Researcher: The target is a bacterial antitoxin, with this sequence: MDAISYSTARANLANTMNRVCEDHEPLIITRNGQQSVVMLSLEDFTALEETAYLLRNPANAKRLLAAMEQLGAGHGVERKLVE

The starting binder is: FLRMLEAELPKILALLVRASPENALEVVEQVARRVHAMRRRYRRHLRRARSEEERARLRRQFSNFIGAVEDLLDDFAEQYGLDPEAAKAKLYED

Predicted starting complex, target first:
Amino acid sequence: MDAISYSTARANLANTMNRVCEDHEPLIITRNGQQSVVMLSLEDFTALEETAYLLRNPANAKRLLAAMEQLGAGHGVERKLVE
Amino acid sequence: FLRMLEAELPKILALLVRASPENALEVVEQVARRVHAMRRRYRRHLRRARSEEERARLRRQFSNFIGAVEDLLDDFAEQYGLDPEAAKAKLYED
């Protein structure tokens, strides 16, 4: 996970936000003598919240893991895709 | 692009988990809308691809995503007494 200073983030806020949203990579913002924060896209934050919600129930956690496995490996079945 | 699809699956499943008999059809529509948004992103990535290898990878990733959503819709339709083929058809409508 990359880190940048508060001064750098302040100077380049719009570009920093665009990178975080487009790359889906959280960014640490550091401050001298202060606690650091993480900037992440709203999409990724929402995904974290929903994942945490699902993990409260073992049955739902299994469904999520199965879906993630399908995404990574598939079942060898081609789908009709509209290009 | 794969990270976008990974972020989408928990959102879709949470919609399905929160459903009730009263709103089951609306939940299918919400899932379809999310898939259509991802299809638009998929089309954009295809237009920007620089090689046939990259295009093949994108097709495989999106195809796997659709398969995962279809499996979730099959279970959802059985749970709520809906027609699974009608529900899955909405993933292909614009």

All structures and binding effects here are computed predictions, not measurements.

The first candidate makes the binder changes R3E and R18W. R3 forms a salt bridge with target E25, while R18 pairs with target E50 and rests on Y53. Is binding predicted to suffer?

Modeller: Yes, severely. No reliable complex emerges, so the starting design remains the current lead. Both salt bridges are forfeited and E3 would face a like charge, which plausibly explains it.

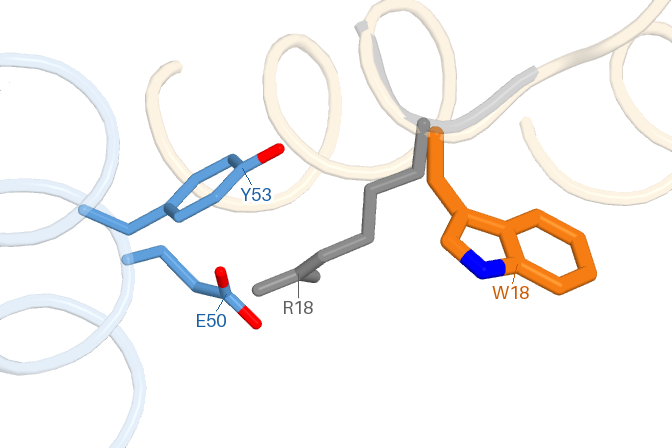
R18W laid onto the earlier design's pose near E50 and Y53, with the old side chain gray, the new one orange and target residues blue. Here and below, any dashes link polar atoms that lie close in one sampled model; only those that persist from model to model count as bonds in the text.

Researcher: Next are A14W and N64I. A14 lies against target E50 and Y53; N64 touches target L71 and G74 and hydrogen-bonds to the L71 backbone. Does modelled binding weaken or strengthen?

Modeller: It weakens sharply, with no dependable placement. Tryptophan may be too large for the alanine's space, and isoleucine's side chain cannot hydrogen-bond.

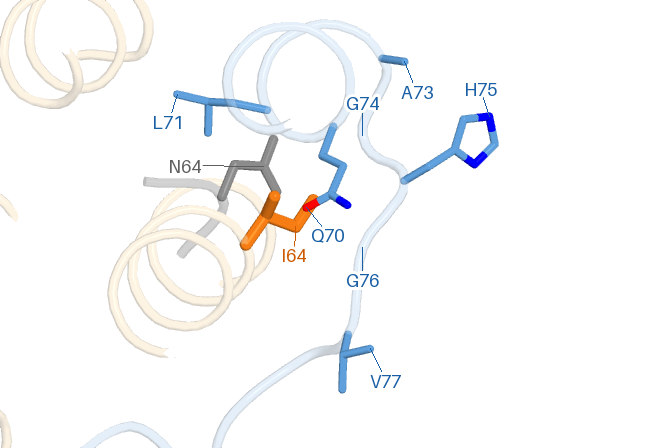
N64I beside target L71, G74 and G76.

Researcher: Predict the consequence of M4D with I66L. M4 leans on target H24, and I66 has no steady contact.

Modeller: Probably stronger engagement, and this becomes the current lead. D4 hydrogen-bonds to target H24, despite sitting near the like-charged E43, and L66 meets target V77. Binder S63 and N64 gain hydrogen bonds to the target backbone at V77 and G76, and binder Y92 reaches R79. A better hold on that loop may contribute, though neither change is isolated.

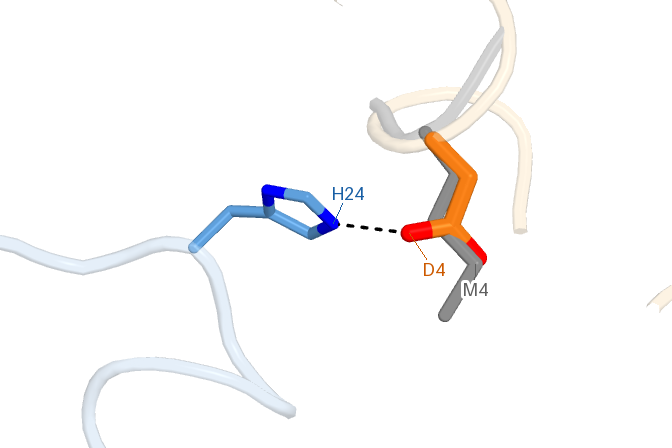
M4D next to target H24.

Researcher: Do R3N and P10N compromise predicted binding against this new lead? R3 engages target H24 and E25, and P10 nestles among target A47, E50, T51 and L64.

Modeller: Yes, heavily; the binder finds no convincing position. Asparagine lacks arginine's charge and reach at position 3, and may be a poor fit for the partly nonpolar pocket at position 10.

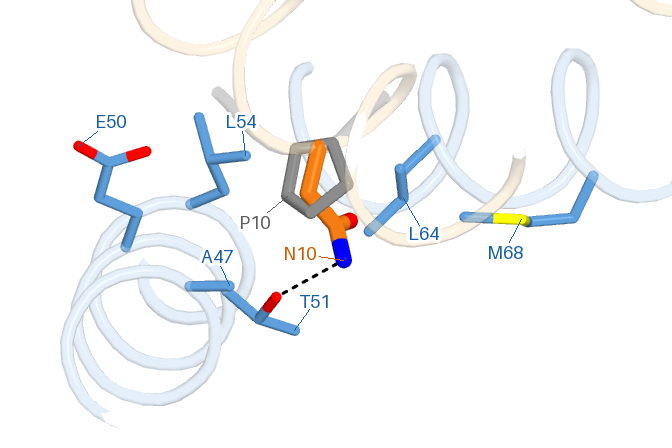
P10N among target A47, E50, T51 and L64.

Researcher: What about D4Q and A68L? D4 hydrogen-bonds to target H24, and A68 touches target A67 and Q70. Weaker or stronger?

Modeller: Much weaker, in the prediction. Q4 touches H24 without the hydrogen bond, and L68 keeps the same neighbours. Binder N64 loses target L71, and L66 moves from target V77 to R79, which also gains bonds from binder S63 and E70. The larger leucine may be displacing the loop.

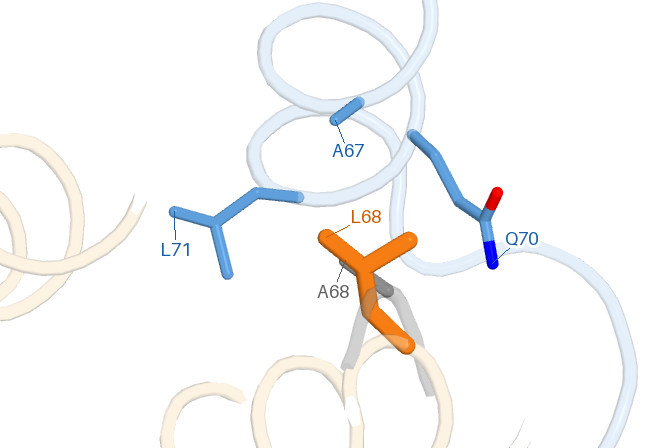
A68L beside target A67, Q70 and L71.

Researcher: Predict the effect of P10W and A14I. P10 occupies the target's pocket by T51 and L64, and A14 faces target E50 and Y53.

Modeller: Probably far weaker engagement, with no trustworthy pose. Enlarging two small residues a helical turn apart may keep the binder's first helix from seating.

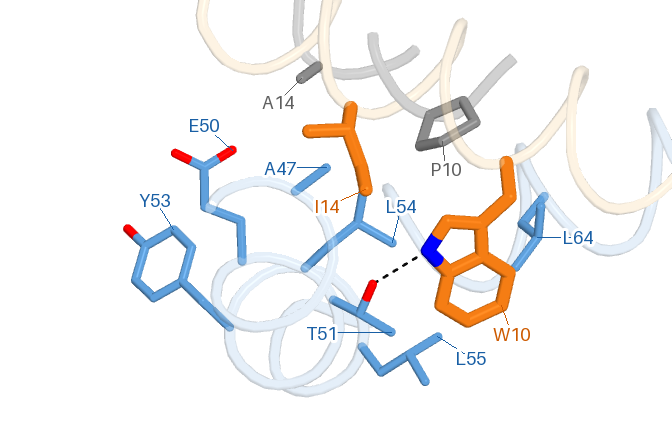
P10W and A14I facing target A47, E50, T51, Y53 and L64.

Researcher: Take A7P and Y42F. A7 grazes target D44 and A47, while Y42 packs against target L81 and E83. Do they compromise binding?

Modeller: No, the model shows an improvement, and both join the current lead. P7 and F42 keep the same contacts. Binder E70 gains a salt bridge to target R79, and D4 no longer crowds target E43, though binder K11 and S63 lose hydrogen bonds to the target backbone. Phenylalanine may suit the nonpolar L81, but the contacts don't settle the cause.

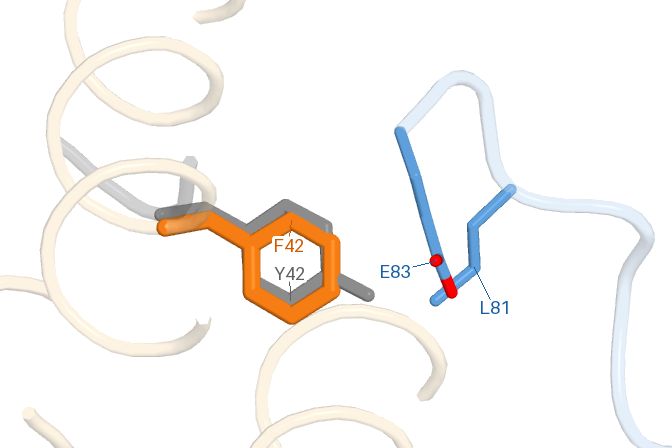
Y42F against target L81 and E83.

Researcher: Now K11V, R39G and L58I. K11 touches target T46 and A47, R39 packs on target V82 and bonds to its backbone, and L58 has no lasting contact. Which way does binding move?

Modeller: It is predicted to weaken. V11 meets target A47 and L48, while G39 and I58 have no steady partner. Binder R3 loses target D23, H24 and E25, though binder R34 picks up H24. Giving up R39's grip on the target's tail is a plausible cost.

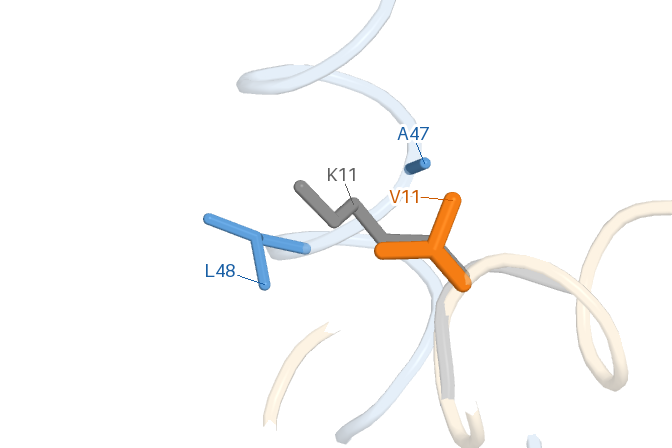
K11V near target A47 and L48, with the old binder laid onto the new pose.

Researcher: What would you predict for P10I with R59G? P10 fills its usual pocket, and R59 lies along target L81 and E83, forming a salt bridge with the latter.

Modeller: Probably weaker engagement. I10 touches target A47, E50 and M68, but no longer T51 or L64. G59 loses its contacts, and binder F42 and R43 also let go of target E83. Poorer pocket fit and a looser tail could both matter.

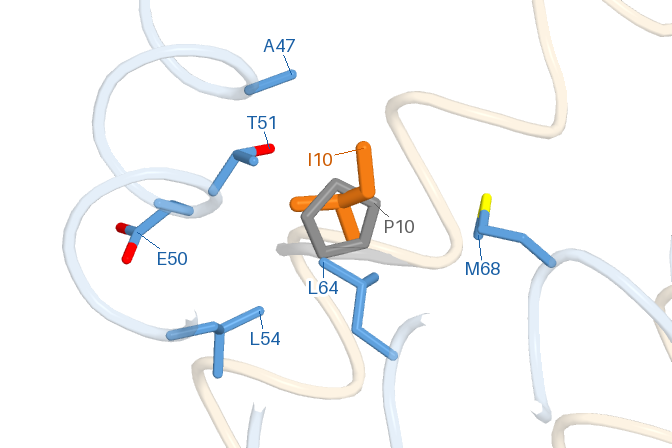
P10I among target A47, E50, T51, L64 and M68.

Researcher: Here K11V comes with R33E and D71N. K11 contacts target T46 and A47, R33 has no steady partner, and D71 brushes target Q70. Is binding compromised?

Modeller: No, it is predicted to improve, and all three carry forward. V11 only skims target T46, A47 and E50, E33 makes no steady contact, and N71 still brushes Q70. Binder S63 and N64 regain backbone hydrogen bonds to target V77 and G76, and S63 replaces F62 against target L81. The changed residues' own contacts explain little. K11V also appeared in a weaker candidate, so its individual effect is unclear.

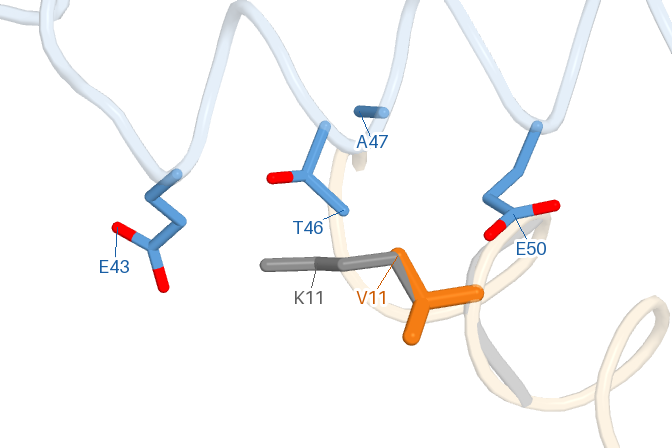
K11V near target E43, T46, A47 and E50.

Researcher: Do L15E and D94N weaken or strengthen binding? L15 has no regular target contact, and D94 just reaches target V82.

Modeller: Neither; predicted binding is about steady, and the current lead stays. Neither new residue holds a contact, so these positions appear peripheral.

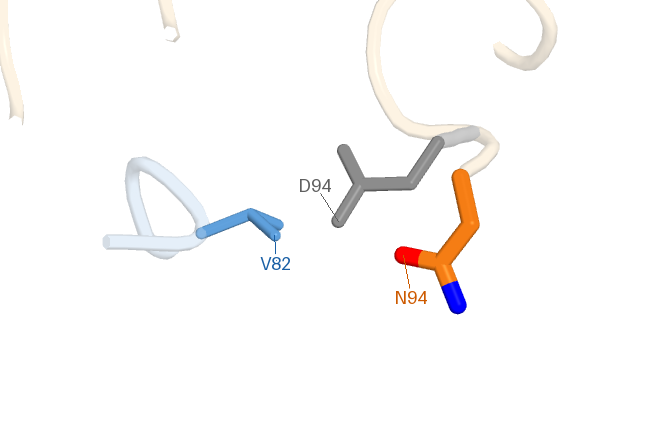
D94N near target V82.

Researcher: Predict the consequence of L5K and L9I. Both leucines pack against target L71, and L9 also meets target A67 and M68.

Modeller: Probably much weaker engagement. K5 only grazes M68, and I9 keeps M68 and L71 but loses A67. Binder L2 also leaves L71, although F65 arrives there, and R3 loses its salt bridge to target E25. A charge and a differently branched side chain likely disturb this hydrophobic cluster.

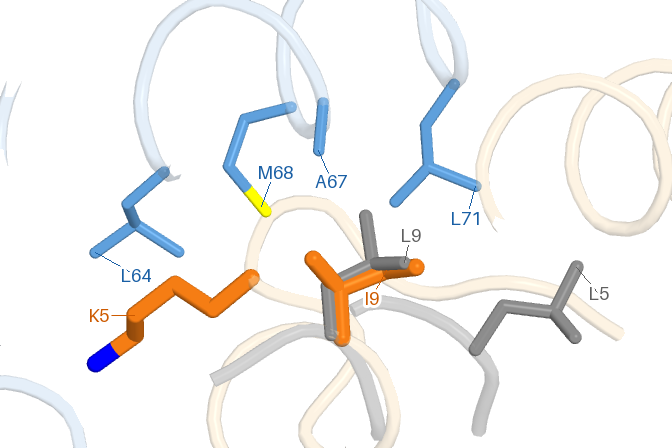
L9I and L5K beside target L64, A67, M68 and L71.

Researcher: Does L5F with R18Q compromise binding? L5 contacts target L71, and R18 has its E50 salt bridge and Y53 contact on the target.

Modeller: Yes, the prediction is worse. F5 still reaches L71 and Q18 still rests on Y53, but the salt bridge is gone. Binder F62 and F65 add contacts with target L81 and L71, apparently without compensating. The missing charge is a reasonable suspect, though the bulkier F5 may contribute.

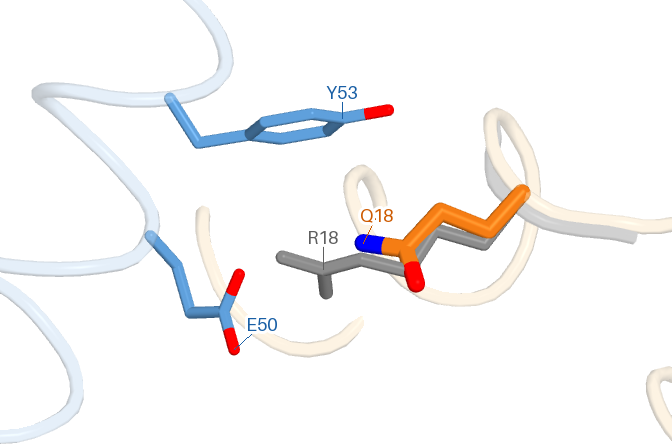
R18Q beside target E50 and Y53.

Researcher: Consider E29D and A37E, where neither original residue steadily touches the target. Weaker or stronger?

Modeller: Neither, by the model, so they aren't kept. Both positions remain off the interface. Binder D4 comes near the like-charged target E43, with no evident penalty.

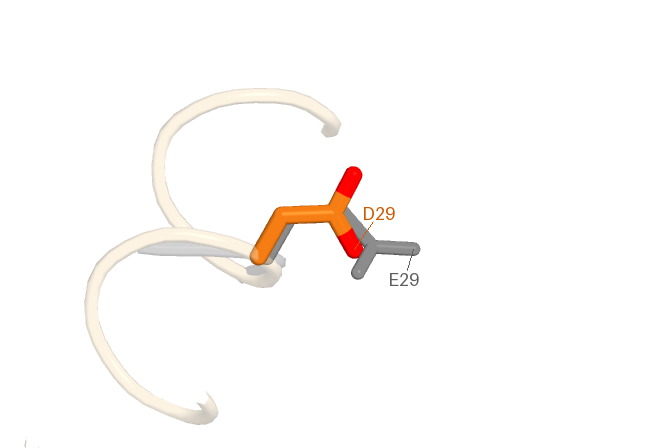
E29D, with no target residue close enough to draw.

Researcher: What is expected from P10K and F62T? P10 sits among target A47, E50, T51 and L64, and F62 lightly touches target L81.

Modeller: Probably far weaker engagement; no credible arrangement is found. A long, charged lysine seems ill suited to the proline's snug site, and shrinking F62 might disturb the binder's own packing.

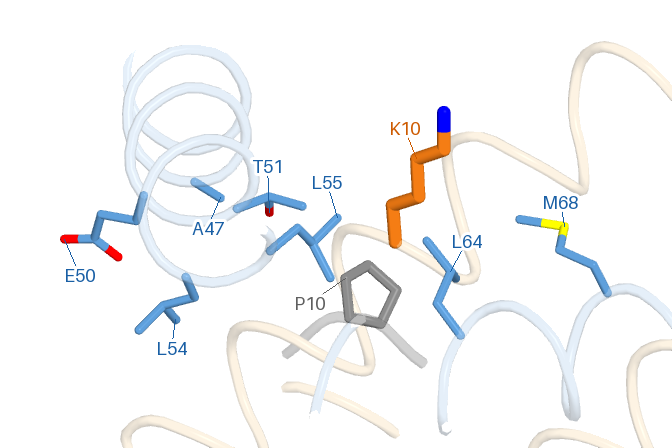
P10K facing target A47, E50, T51 and L64.

Researcher: Do P10L and A14N compromise binding? P10 has those same neighbours, and A14 contacts target E50 and Y53.

Modeller: Yes, predicted binding drops steeply. L10 keeps the proline's partners, but N14 trades target Y53 for L54, and binder R3 detaches from target D23, H24 and E25. The extra bulk may shift the helix, so keeping the same neighbours need not mean keeping the fit.

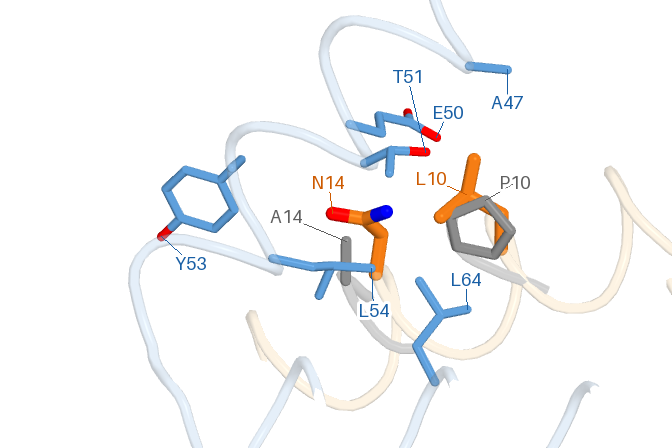
P10L and A14N near target A47, E50, T51, Y53, L54 and L64.

Researcher: Next come S20T, N23D and E29D, none at a position with steady target contact. Does binding weaken or strengthen?

Modeller: It is computed to stay about level, leaving the current lead in place. These modest changes in a binder loop and its second helix add no contacts, which probably explains the indifference.

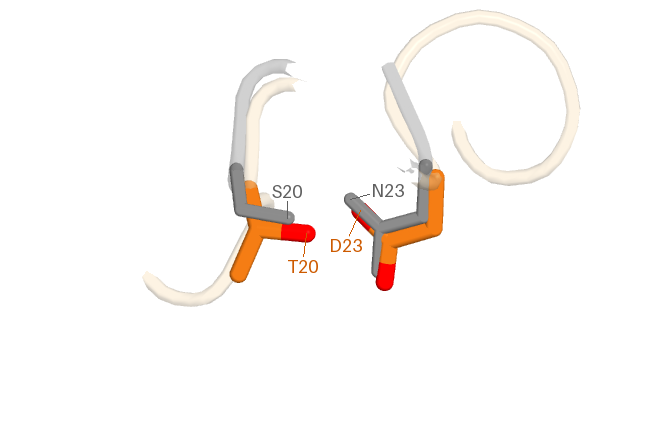
S20T and N23D, with no target residue near enough to show.

Researcher: Predict the result of A14I with K88D. A14 lies against target E50 and Y53, and K88 grazes target R79.

Modeller: Probably much weaker engagement. D88 still only grazes R79, while I14 swaps target Y53 for L54. Binder P10 loses target A47 and E50, and R3 stops packing on target H24. As with the other enlargements at position 14, the helix may be pushed out of place.

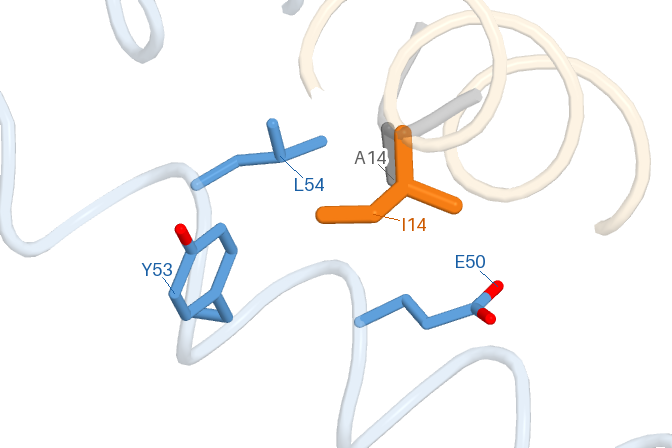
A14I against target E50, Y53 and L54.

Researcher: And P10A with E85D? P10 packs into the target's pocket, and E85 forms a salt bridge with target R79. Do they compromise binding?

Modeller: Yes, a large loss is predicted. A10 only skims the pocket, and D85 loses the salt bridge. Binder A68 and Y92 also slip off target A67 and V82. Both replacements are probably too small to do the original jobs.

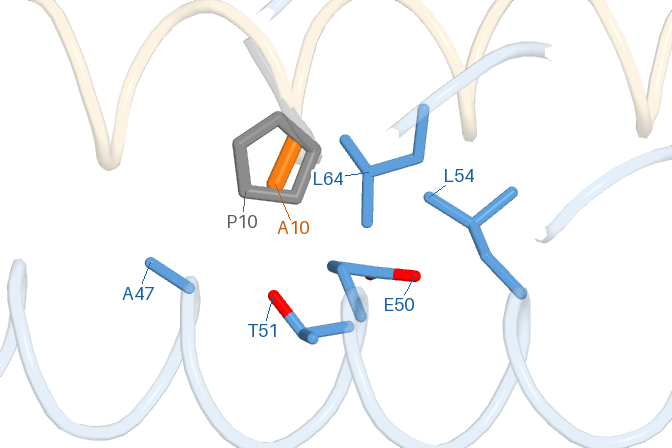
P10A among target A47, E50, T51, L54 and L64.

Researcher: Which design comes out best overall?

Modeller: The current lead, carrying M4D, A7P, K11V, R33E, Y42F, I66L and D71N. It is predicted to bind far better than the start, with a confidently modelled interface. Its sequence is: FLRDLEPELPVILALLVRASPENALEVVEQVAERVHAMRRRFRRHLRRARSEEERARLRRQFSNFLGAVENLLDDFAEQYGLDPEAAKAKLYED

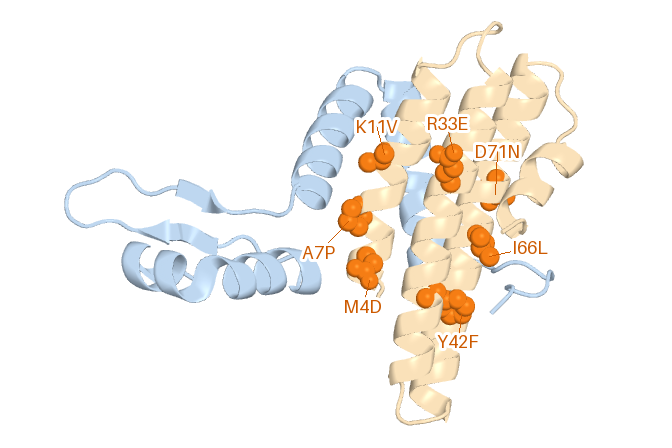
The whole final complex, with the target pale blue, the binder pale orange and side chains that differ from the start as orange spheres.

Researcher: What does this target want from a binder?

Modeller: The predictions favor a closely fitting first helix. Binder L2, L5 and L9 supply nonpolar packing around target L71, and L13 covers target L54 and L64. Position 10 favors proline and position 14 alanine. Every candidate replacing either fared worse, though always with a second change. Polar anchors flank that face: binder R3 to target E25, D4 to H24, R18 to E50 and R41 to E43.

They also favor holding the target's extended tail. Binder S63 and N64 hydrogen-bond to its backbone, as do R39 and R43. Binder F42 and L66 pack against target L81 and V77, while R59 and E85 pair with target E83 and R79.

The modelled results argue against bulk at binder positions 10, 14 and 68, charge in the leucine cluster, and removing or shortening the side chains that form salt bridges. The changes tried away from the interface, at positions such as 15, 20, 23, 29 and 37, appear tolerated but bring no predicted gain.